# Design review: a minibinder against alpha-ribazole phosphatase

The target is alpha-ribazole phosphatase.

Target sequence: MTIRLTLLCAAAPTRREVRFADDTPLDERAQRQTRATAPTLPAATAHRTAPSQRCRQTAEALGWDPLITEPALRDMDMGHWYGRTPEELATADPSAFAAWLSDPEAAPHGGESVADVCRRVAGWLDALPADTGRMVAVVEQSVARAAVLCALSAPPTSFWRIDVPPLGAVQLTGRAGRWNLRMGAVGGMADG

Starting binder sequence: MSEIEKLAKKFVKVFRKALENDIYDFYDIYEIFKKDNKGSSPKFDKELIKKLKIIYKAVKFLQ

The two are predicted to dock like this:
Amino acid sequence: MTIRLTLLCAAAPTRREVRFADDTPLDERAQRQTRATAPTLPAATAHRTAPSQRCRQTAEALGWDPLITEPALRDMDMGHWYGRTPEELATADPSAFAAWLSDPEAAPHGGESVADVCRRVAGWLDALPADTGRMVAVVEQSVARAAVLCALSAPPTSFWRIDVPPLGAVQLTGRAGRWNLRMGAVGGMADG
Amino acid sequence: MSEIEKLAKKFVKVFRKALENDIYDFYDIYEIFKKDNKGSSPKFDKELIKKLKIIYKAVKFLQ
């Protein structure tokens, strides 16, 4: 049996300033953009969301009810960096910041490394039942990046070379523990 | 706050505005940033570029 998994990155966060682990509610614009995206998603028999407010509100705006959370799809734990800006950290502790970006095992913030997220996401992918069918899961970009790396057996340093914008999607097909990355057509995952 | 941190904050603002217009390549954003800061006369050198690349990657991560 083939699993068809779509990982949809949550709608753009509401921000005055970019900060690590900023989990603010979606504004009306983000909710409208999410509703407009819903018809372009592949038909699915299962829906999941990462536990953050941003992901849950994205899933809610897609019309999903009830919401089923997946703790294994939670965002990277940023530890002591919560509430800080990149420019602040690049100034205050540039070597720690550089290590995070260059060494996949580094967790200078005391949270999760890139490699930790990759292992957690790989474990979730491996544990999906063979009869899962078609699933859409709302996640943050770190999980989408990790899932691509897992599917391609790519070096963890490639994490920083995969960009999935808000409401962007990654499609994976899985069979007997093997995962393929499926690239979408222009204009979205489902032909609309 | 330090001179570098002030420049970095300006770069992040330029980057966020650029994303609204589908401009996401580091060097394209950096050229816009340089034009916006011509009158400030900061040293636009290899060291500044390295620091701004680090910040760029983090802002993309937080998108």
């Amino acid at each position: 049996m083939t699993i068809r998994l779509t990982l949809l990155c949550a709608a753009a966060p509401t921000r005055r300033e970019v900060r690590f682990a900023d989990d603010t509610p979606l504004d009306e614009r983000a909710q409208r953009q999410t509703r407009a995206t819903a018809p372009t998603l592949p038909a699915a028999t299962a829906h999941r969301t990462a536990p953050s407010q941003r992901c849950r509100q994205t899933a809610e705006a897609l019309g999903w009810d009830p919401l089923i959370t997946e703790p294994a799809l939670r965002d990277m734990d940023m530890g002591h960096w919560y509430g800080r800006t990149p420019e602040e950290l690049a100034t205050a502790d540039p070597s720690a910041f550089a290590a995070w970006l260059s060494d996949p095992e580094a967790a200078p913030h005391g949270g999760e490394s890139v490699a930790d997220v990759c292992r957690r996401v790989a474990g979730w992918l491996d544990a999906l039942p063979a009869d899962t069918g078609r699933m859409v899961a709302v996640v943050e970009q770190s999980v989408a990046r990790a899932a691509v790396l897992c599917a391609l057996s790519a070096p963890p340093t490639s994490f920083w070379r995969i960009d999935v914008p808000p409401l962007g999607a990654v499609q994976l097909t899985g069979r007997a523990g093997r995962w393929n990355l499926r690239m979408g057509a222009v204009g979205g995952m489902a032909d609309g | 706050m330090s001179e570098i941190e002030k420049l970095a904050k300006k770069f992040v603002k330029v980057f966020r505005k650029a994303l609204e217009n589908d401009i996401y390549d580091f060097y394209d954003i950096y050229e816009i940033f340089k034009k916006d800061n011509k009158g400030s006369s900061p040293k636009f050198d290899k060291e500044l570029i390295k620091k701004l690349k680090i910040i760029y990657k983090a802002v993309k991560f937080l998108q």

All structures and binding changes described here are computed predictions, not measurements.

## Step 1: histidine in place of Glu5, aspartate in place of Phe61

With histidine in place of Glu5 and aspartate in place of Phe61, the binder likely ranks far below the starting design. Originally, Glu5 in binder helix 1 lies against target Glu87 and Thr91, while Phe61 in helix 3 fills a pocket of target Phe20, Met76, Met78, Trp100, Ser142, Phe159 and Trp160. The mutant cannot be placed reliably, so its contacts are unknown. Burying a charge among these mostly nonpolar residues is probably costly, though neither mutation is tested alone. Both are dropped.

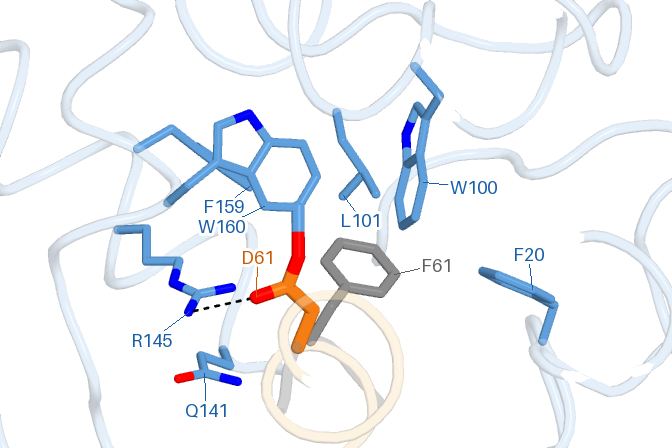
Aspartate (orange) in place of Phe61 (gray), with target residues including Phe20, Trp100, Phe159 and Trp160 in blue. Throughout, dashed lines are the polar contacts of just the one model drawn; the text counts only contacts that most of the models share.

## Step 2: tyrosine in place of Glu5

Consider tyrosine in place of Glu5, which leaves predicted binding about the same. The ring keeps the contacts with target Glu87 and Thr91 and adds Glu88, while binder Lys9 loses its salt bridges to target Glu17 and Glu87. These changes may cancel, or each may matter little. The starting sequence remains the best design so far.

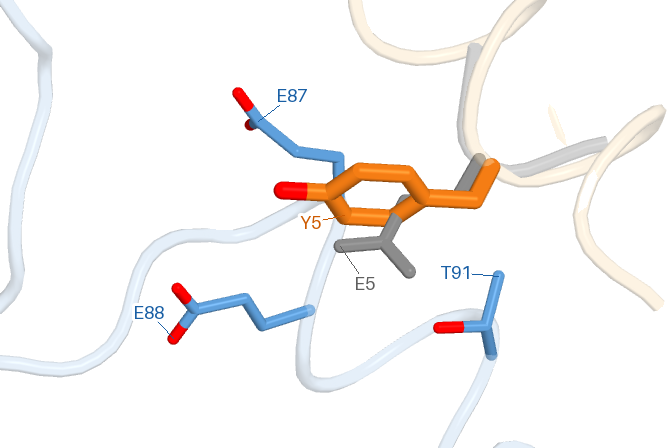
Tyrosine in place of Glu5, with target Glu87, Glu88 and Thr91.

## Step 3: histidine in place of Lys9

Predicted affinity with histidine in place of Lys9 stays level with the best design so far. The salt bridges to target Glu17 and Glu87 give way to a hydrogen bond with Glu87, and binder Val12 and Val59 gain contact with target Val18. A positive charge here seems dispensable, but the mutation brings no advantage and is not kept.

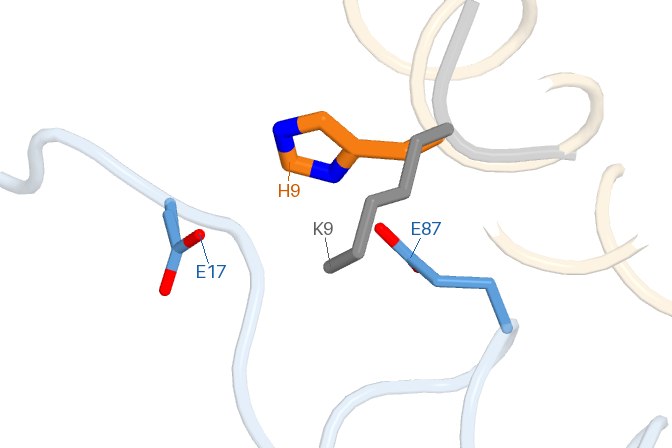
Histidine in place of Lys9, with target Glu17 and Glu87.

## Step 4: proline in place of Glu5, valine in place of Lys9

With proline in place of Glu5 and valine in place of Lys9, the binder is predicted to rank below the best design so far. Pro5 touches only target Thr91, Val9 meets target Glu87 without any salt bridge, and binder Gln63 loses target Pro166. Proline may disturb helix 1, and valine is also a modest helix former, but their effects cannot be separated. Neither is kept.

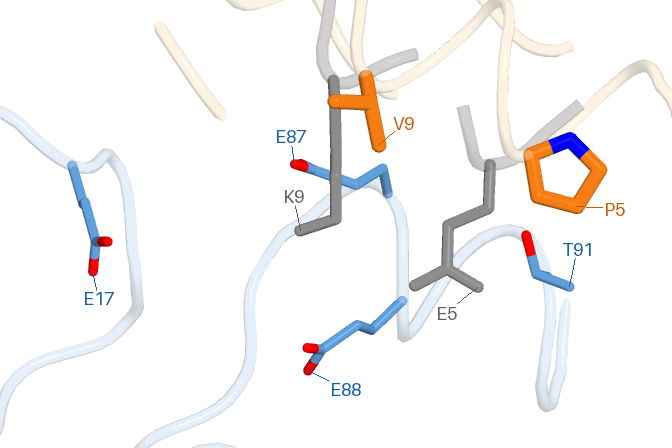
Proline in place of Glu5 and valine in place of Lys9, with target Glu17, Glu87 and Thr91.

## Step 5: methionine in place of Val59, glutamine in place of Leu62

Take methionine in place of Val59 and glutamine in place of Leu62, both in helix 3. Together they hurt predicted binding and are dropped. Leu62 nestles among target Val18, Arg19, Phe20 and Pro86, and its backbone hydrogen-bonds to Arg15. Glutamine keeps Phe20 and instead bonds to the target backbone at Arg19 and Ala21, plausibly a poor exchange for nonpolar burial. Position 59 only grazes the target with either side chain.

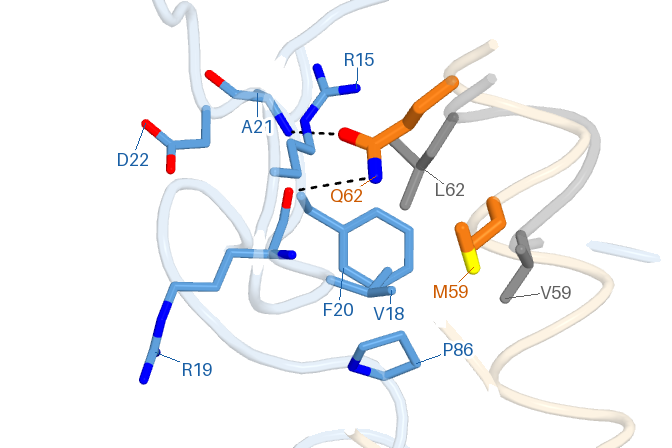
Methionine in place of Val59 and glutamine in place of Leu62, with target Val18, Arg19, Phe20 and Ala21.

## Step 6: leucine in place of Glu5, isoleucine in place of Phe61

Modelled affinity with leucine in place of Glu5 and isoleucine in place of Phe61 decreases relative to the best design so far. Leu5 trades target Thr91 for Glu88. Ile61 still reaches target Ser142, Phe159 and Trp160 but loses Phe20, Met76, Met78 and Trp100. An underfilled pocket is a reasonable explanation, although Leu5 may contribute. The pair is set aside.

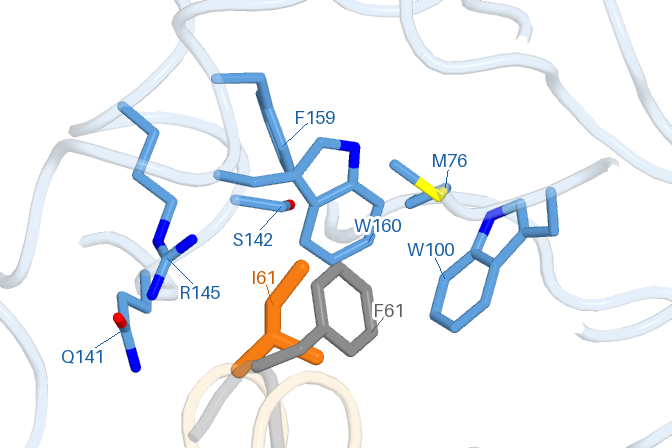
Isoleucine in place of Phe61, with target Met76, Trp100, Ser142, Phe159 and Trp160.

## Step 7: arginine in place of Val12

With arginine in place of Val12, the binder likely ranks below the best design so far. From helix 1, valine only brushes target Val18 and Glu87. Arginine forms a salt bridge with Glu87, but binder Lys9 loses its own, and binder Arg16 and Ile55 lose target Val18 and Ala90, respectively. The new ion pair seems merely to replace an old one while disturbing its neighbours. Valine stays.

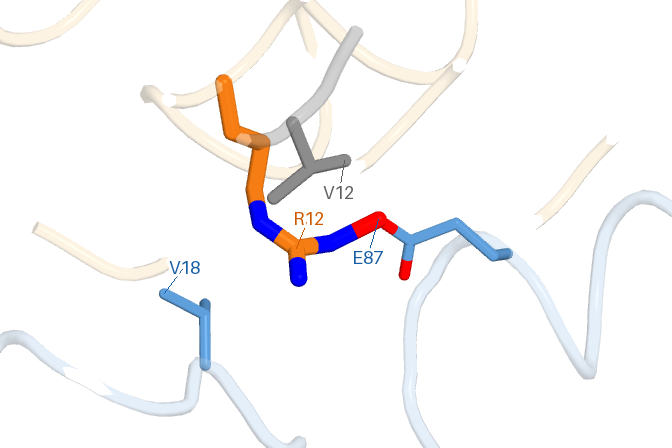
Arginine in place of Val12, with target Val18 and Glu87.

## Step 8: tyrosine in place of Ile55

Consider tyrosine in place of Ile55, which hurts predicted binding badly. Ile55, in helix 3, rests on target Pro86, Glu87 and Ala90. Tyrosine loses Ala90, while binder Lys9 parts from target Glu87 and binder Arg16 from target Val18. The ring is probably too bulky here and shifts how helix 1 sits. It is not kept.

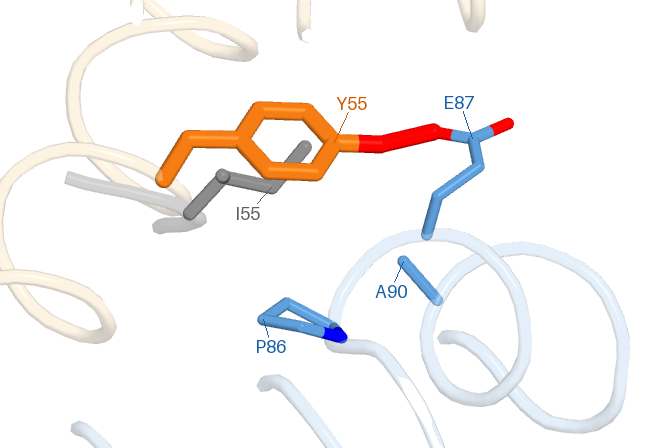
Tyrosine in place of Ile55, with target Pro86, Glu87 and Ala90.

## Step 9: threonine in place of Gln63

Computed affinity with threonine in place of Gln63 falls below that of the best design so far. The binder's terminal glutamine lies against target Pro166, and its backbone hydrogen-bonds to target Arg54. Threonine makes only glancing contact with either, suggesting that a short, branched side chain anchors the chain end less well. Glutamine stays.

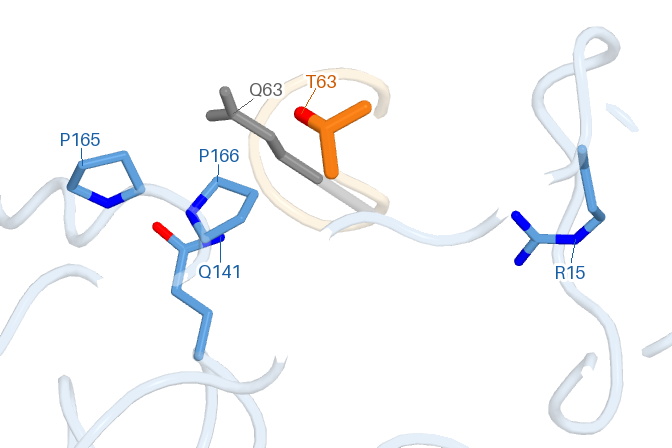
Threonine in place of Gln63, with target Arg15, Gln141, Pro165 and Pro166.

## Step 10: valine in place of Leu62

With valine in place of Leu62, the binder is expected to rank below the best design so far. Valine retains target Val18 and Phe20 but loses Arg19, Pro86 and the backbone hydrogen bond to Arg15. Read with step 5, this suggests that the site needs both leucine's reach and its nonpolar character. Leucine stays.

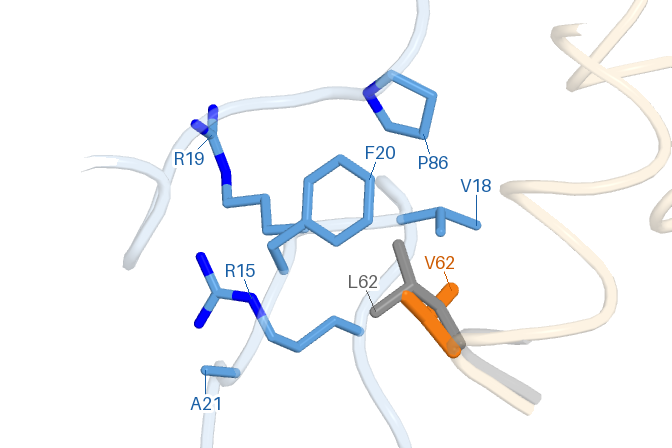
Valine in place of Leu62, with target Arg15, Val18, Arg19, Phe20 and Pro86.

## Step 11: leucine in place of Ala8, valine in place of Ile55

Take leucine in place of Ala8 and valine in place of Ile55. Together they help predicted binding, and this becomes the best design so far. Leu8 in helix 1 contacts target Glu87, as alanine does, while Val55 keeps target Pro86 and gives up Glu87 and Ala90. These contacts do not explain the gain. Moving bulk from helix 3 to helix 1 may improve the fit, but neither mutation can be credited alone.

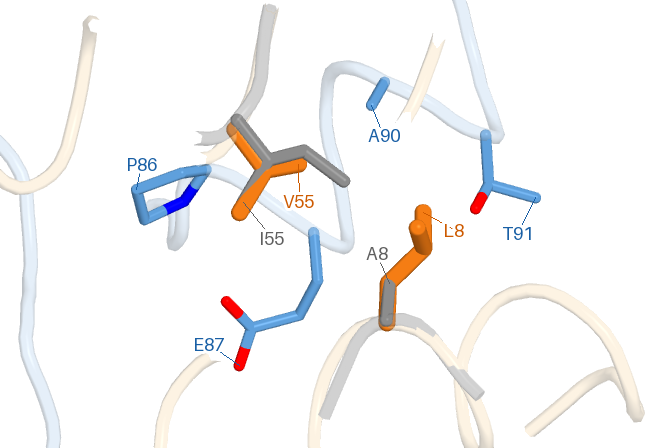
Leucine in place of Ala8 and valine in place of Ile55, with target Pro86, Glu87, Ala90 and Thr91.

## Step 12: valine in place of Ile4

Predicted affinity with valine in place of Ile4 is about that of the best design so far. Isoleucine only skims target Thr91, and valine has no lasting target contact, so this early part of helix 1 appears peripheral. The mutation is not carried forward.

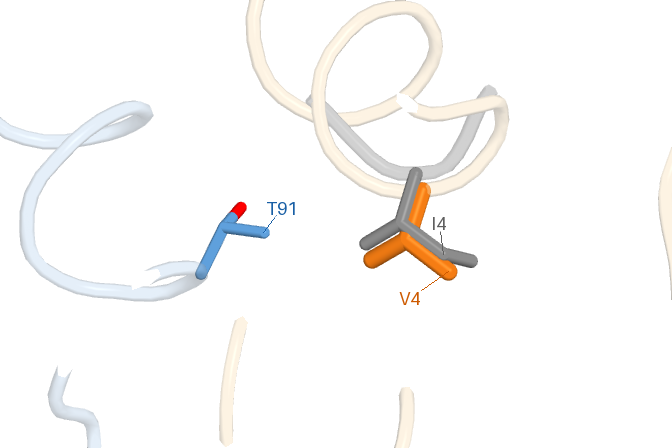
Valine in place of Ile4, with target Thr91.

## Step 13: tyrosine in place of Glu5, tryptophan in place of Phe61

With tyrosine in place of Glu5 and tryptophan in place of Phe61, the binder likely ranks far below the best design so far. Tyr5 loses target Thr91. Trp61 keeps the pocket contacts and the backbone hydrogen bond to target Gln141 that Phe61 now makes, so the contacts hardly explain the drop. Since Tyr5 is neutral in step 2, on the starting sequence, crowding by the larger tryptophan ring is the likelier cause. Both are dropped.

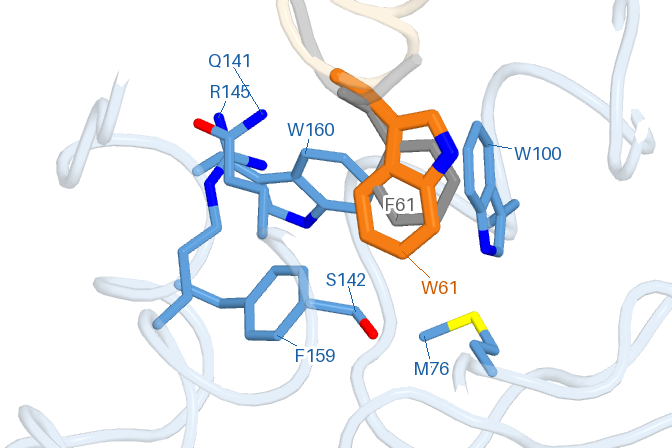
Tryptophan in place of Phe61, with target Met76, Trp100, Gln141, Phe159 and Trp160.

## Step 14: isoleucine in place of Val59, tryptophan in place of Phe61

Consider isoleucine in place of Val59 with tryptophan in place of Phe61. The pair greatly weakens predicted binding and is discarded. Ile59 gains firmer contact with target Val18 and Trp61 adds target Arg145, but binder Leu62 loses its hydrogen bond to target Arg15, and binder Gln63 leaves target Pro166. Tryptophan is common to this step and the previous one, strengthening the inference that it overfills the pocket.

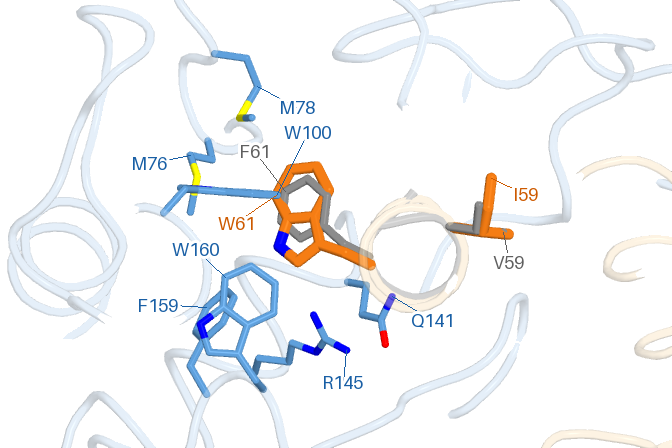
Isoleucine in place of Val59 and tryptophan in place of Phe61, with target Met76, Met78, Trp100 and Arg145.

## Step 15: glycine in place of Lys57

Modelled affinity with glycine in place of Lys57 is roughly maintained. Lysine's contact from helix 3 to target Leu101 fades to a light touch, and binder Leu62 loses its hydrogen bond to target Arg15, while binder Val12 gains target Val18. Neither weakened interaction seems essential. The best design so far keeps lysine.

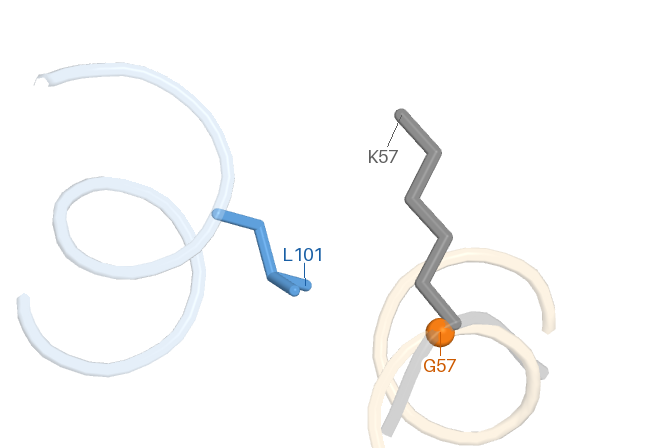
Glycine in place of Lys57, with target Leu101.

## Step 16: lysine in place of Arg16

With lysine in place of its Arg16, the binder likely ranks alongside the best design so far. This helix 1 arginine hydrogen-bonds to the backbone of target Arg15 and Arg16 and leans on target Val18. Lysine keeps all but the Arg15 bond, so another long, positive hydrogen-bond donor apparently suffices. Arginine stays.

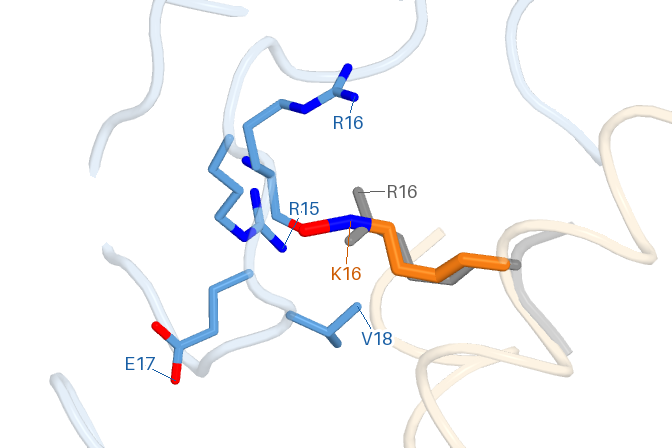
Lysine in place of binder Arg16, with target Arg15, Arg16, Glu17 and Val18.

## Step 17: tyrosine in place of Lys9, asparagine in place of Phe61

Take tyrosine in place of Lys9 and asparagine in place of Phe61. Together they sharply reduce predicted binding. Tyr9 exchanges the salt bridges for a hydrogen bond to target Glu17. Asn61 gains a hydrogen bond to target Arg145, but of the pocket's nonpolar residues it touches only Trp160. The vacated pocket probably dominates, though Tyr9 is not tested alone. Neither is kept.

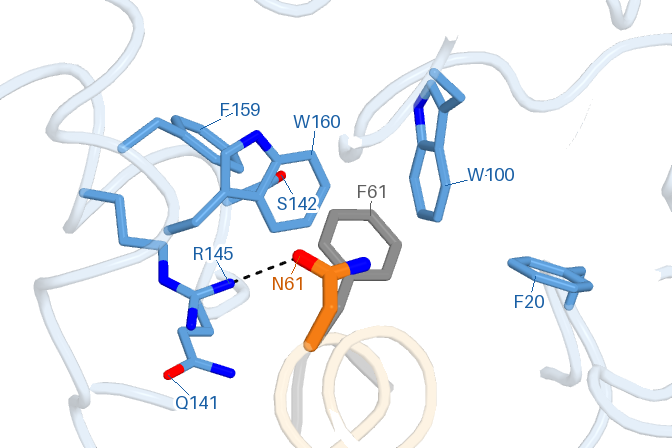
Asparagine in place of Phe61, with target Phe20, Trp100, Arg145 and Trp160.

## Step 18: methionine in place of Ile54

Predicted affinity with methionine in place of Ile54 increases over the best design so far. From helix 3, isoleucine contacts target Phe97 and Leu101. Methionine keeps both and extends to Pro94 and Ala98. Its longer, flexible chain seems to cover more of this nonpolar helical face, and the mutation is kept.

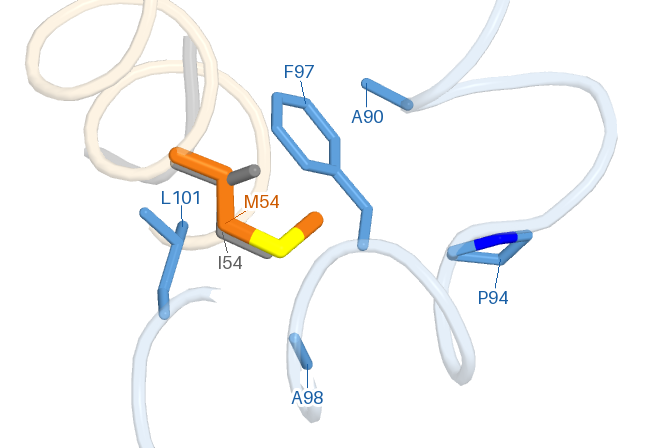
Methionine in place of Ile54, with target Pro94, Phe97, Ala98 and Leu101.

## The design with Leu8, Met54 and Val55

The best design overall has leucine in place of Ala8, methionine in place of Ile54 and valine in place of Ile55. It is predicted to bind far better than the start, with a confidently modelled interface.

Final binder sequence: MSEIEKLLKKFVKVFRKALENDIYDFYDIYEIFKKDNKGSSPKFDKELIKKLKMVYKAVKFLQ

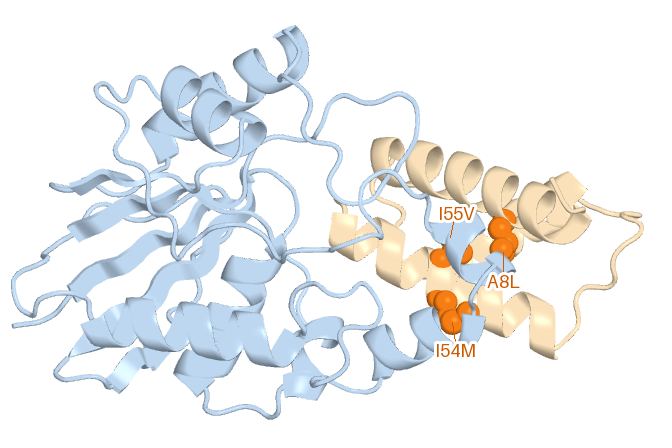
The whole final complex, with the target pale blue, the binder pale orange and the mutated side chains as orange spheres.

## What this target wants from a binder

The predictions favor an interface carried mainly by binder helix 3. They prefer phenylalanine at position 61, in the target's aromatic and methionine-lined pocket, then leucine at 62 against target Val18, Phe20 and Pro86, and glutamine at 63 beside target Pro166. They also favor a long nonpolar side chain such as methionine at binder position 54, and valine at 55 paired with leucine at 8.

Binder helix 1 supplies more adaptable polar contacts: tyrosine at 5, histidine at 9 and lysine at 16 each leave predicted binding about the same. Smaller residues at 4 and 57 are also tolerated.

The predictions disfavor a bulky ring at binder position 55, arginine at 12, and short, branched residues at 62 or 63. On the less direct evidence of paired mutations, they also argue against proline at 5 with valine at 9, glutamine at 62 and, above all, a smaller, larger or polar replacement for Phe61.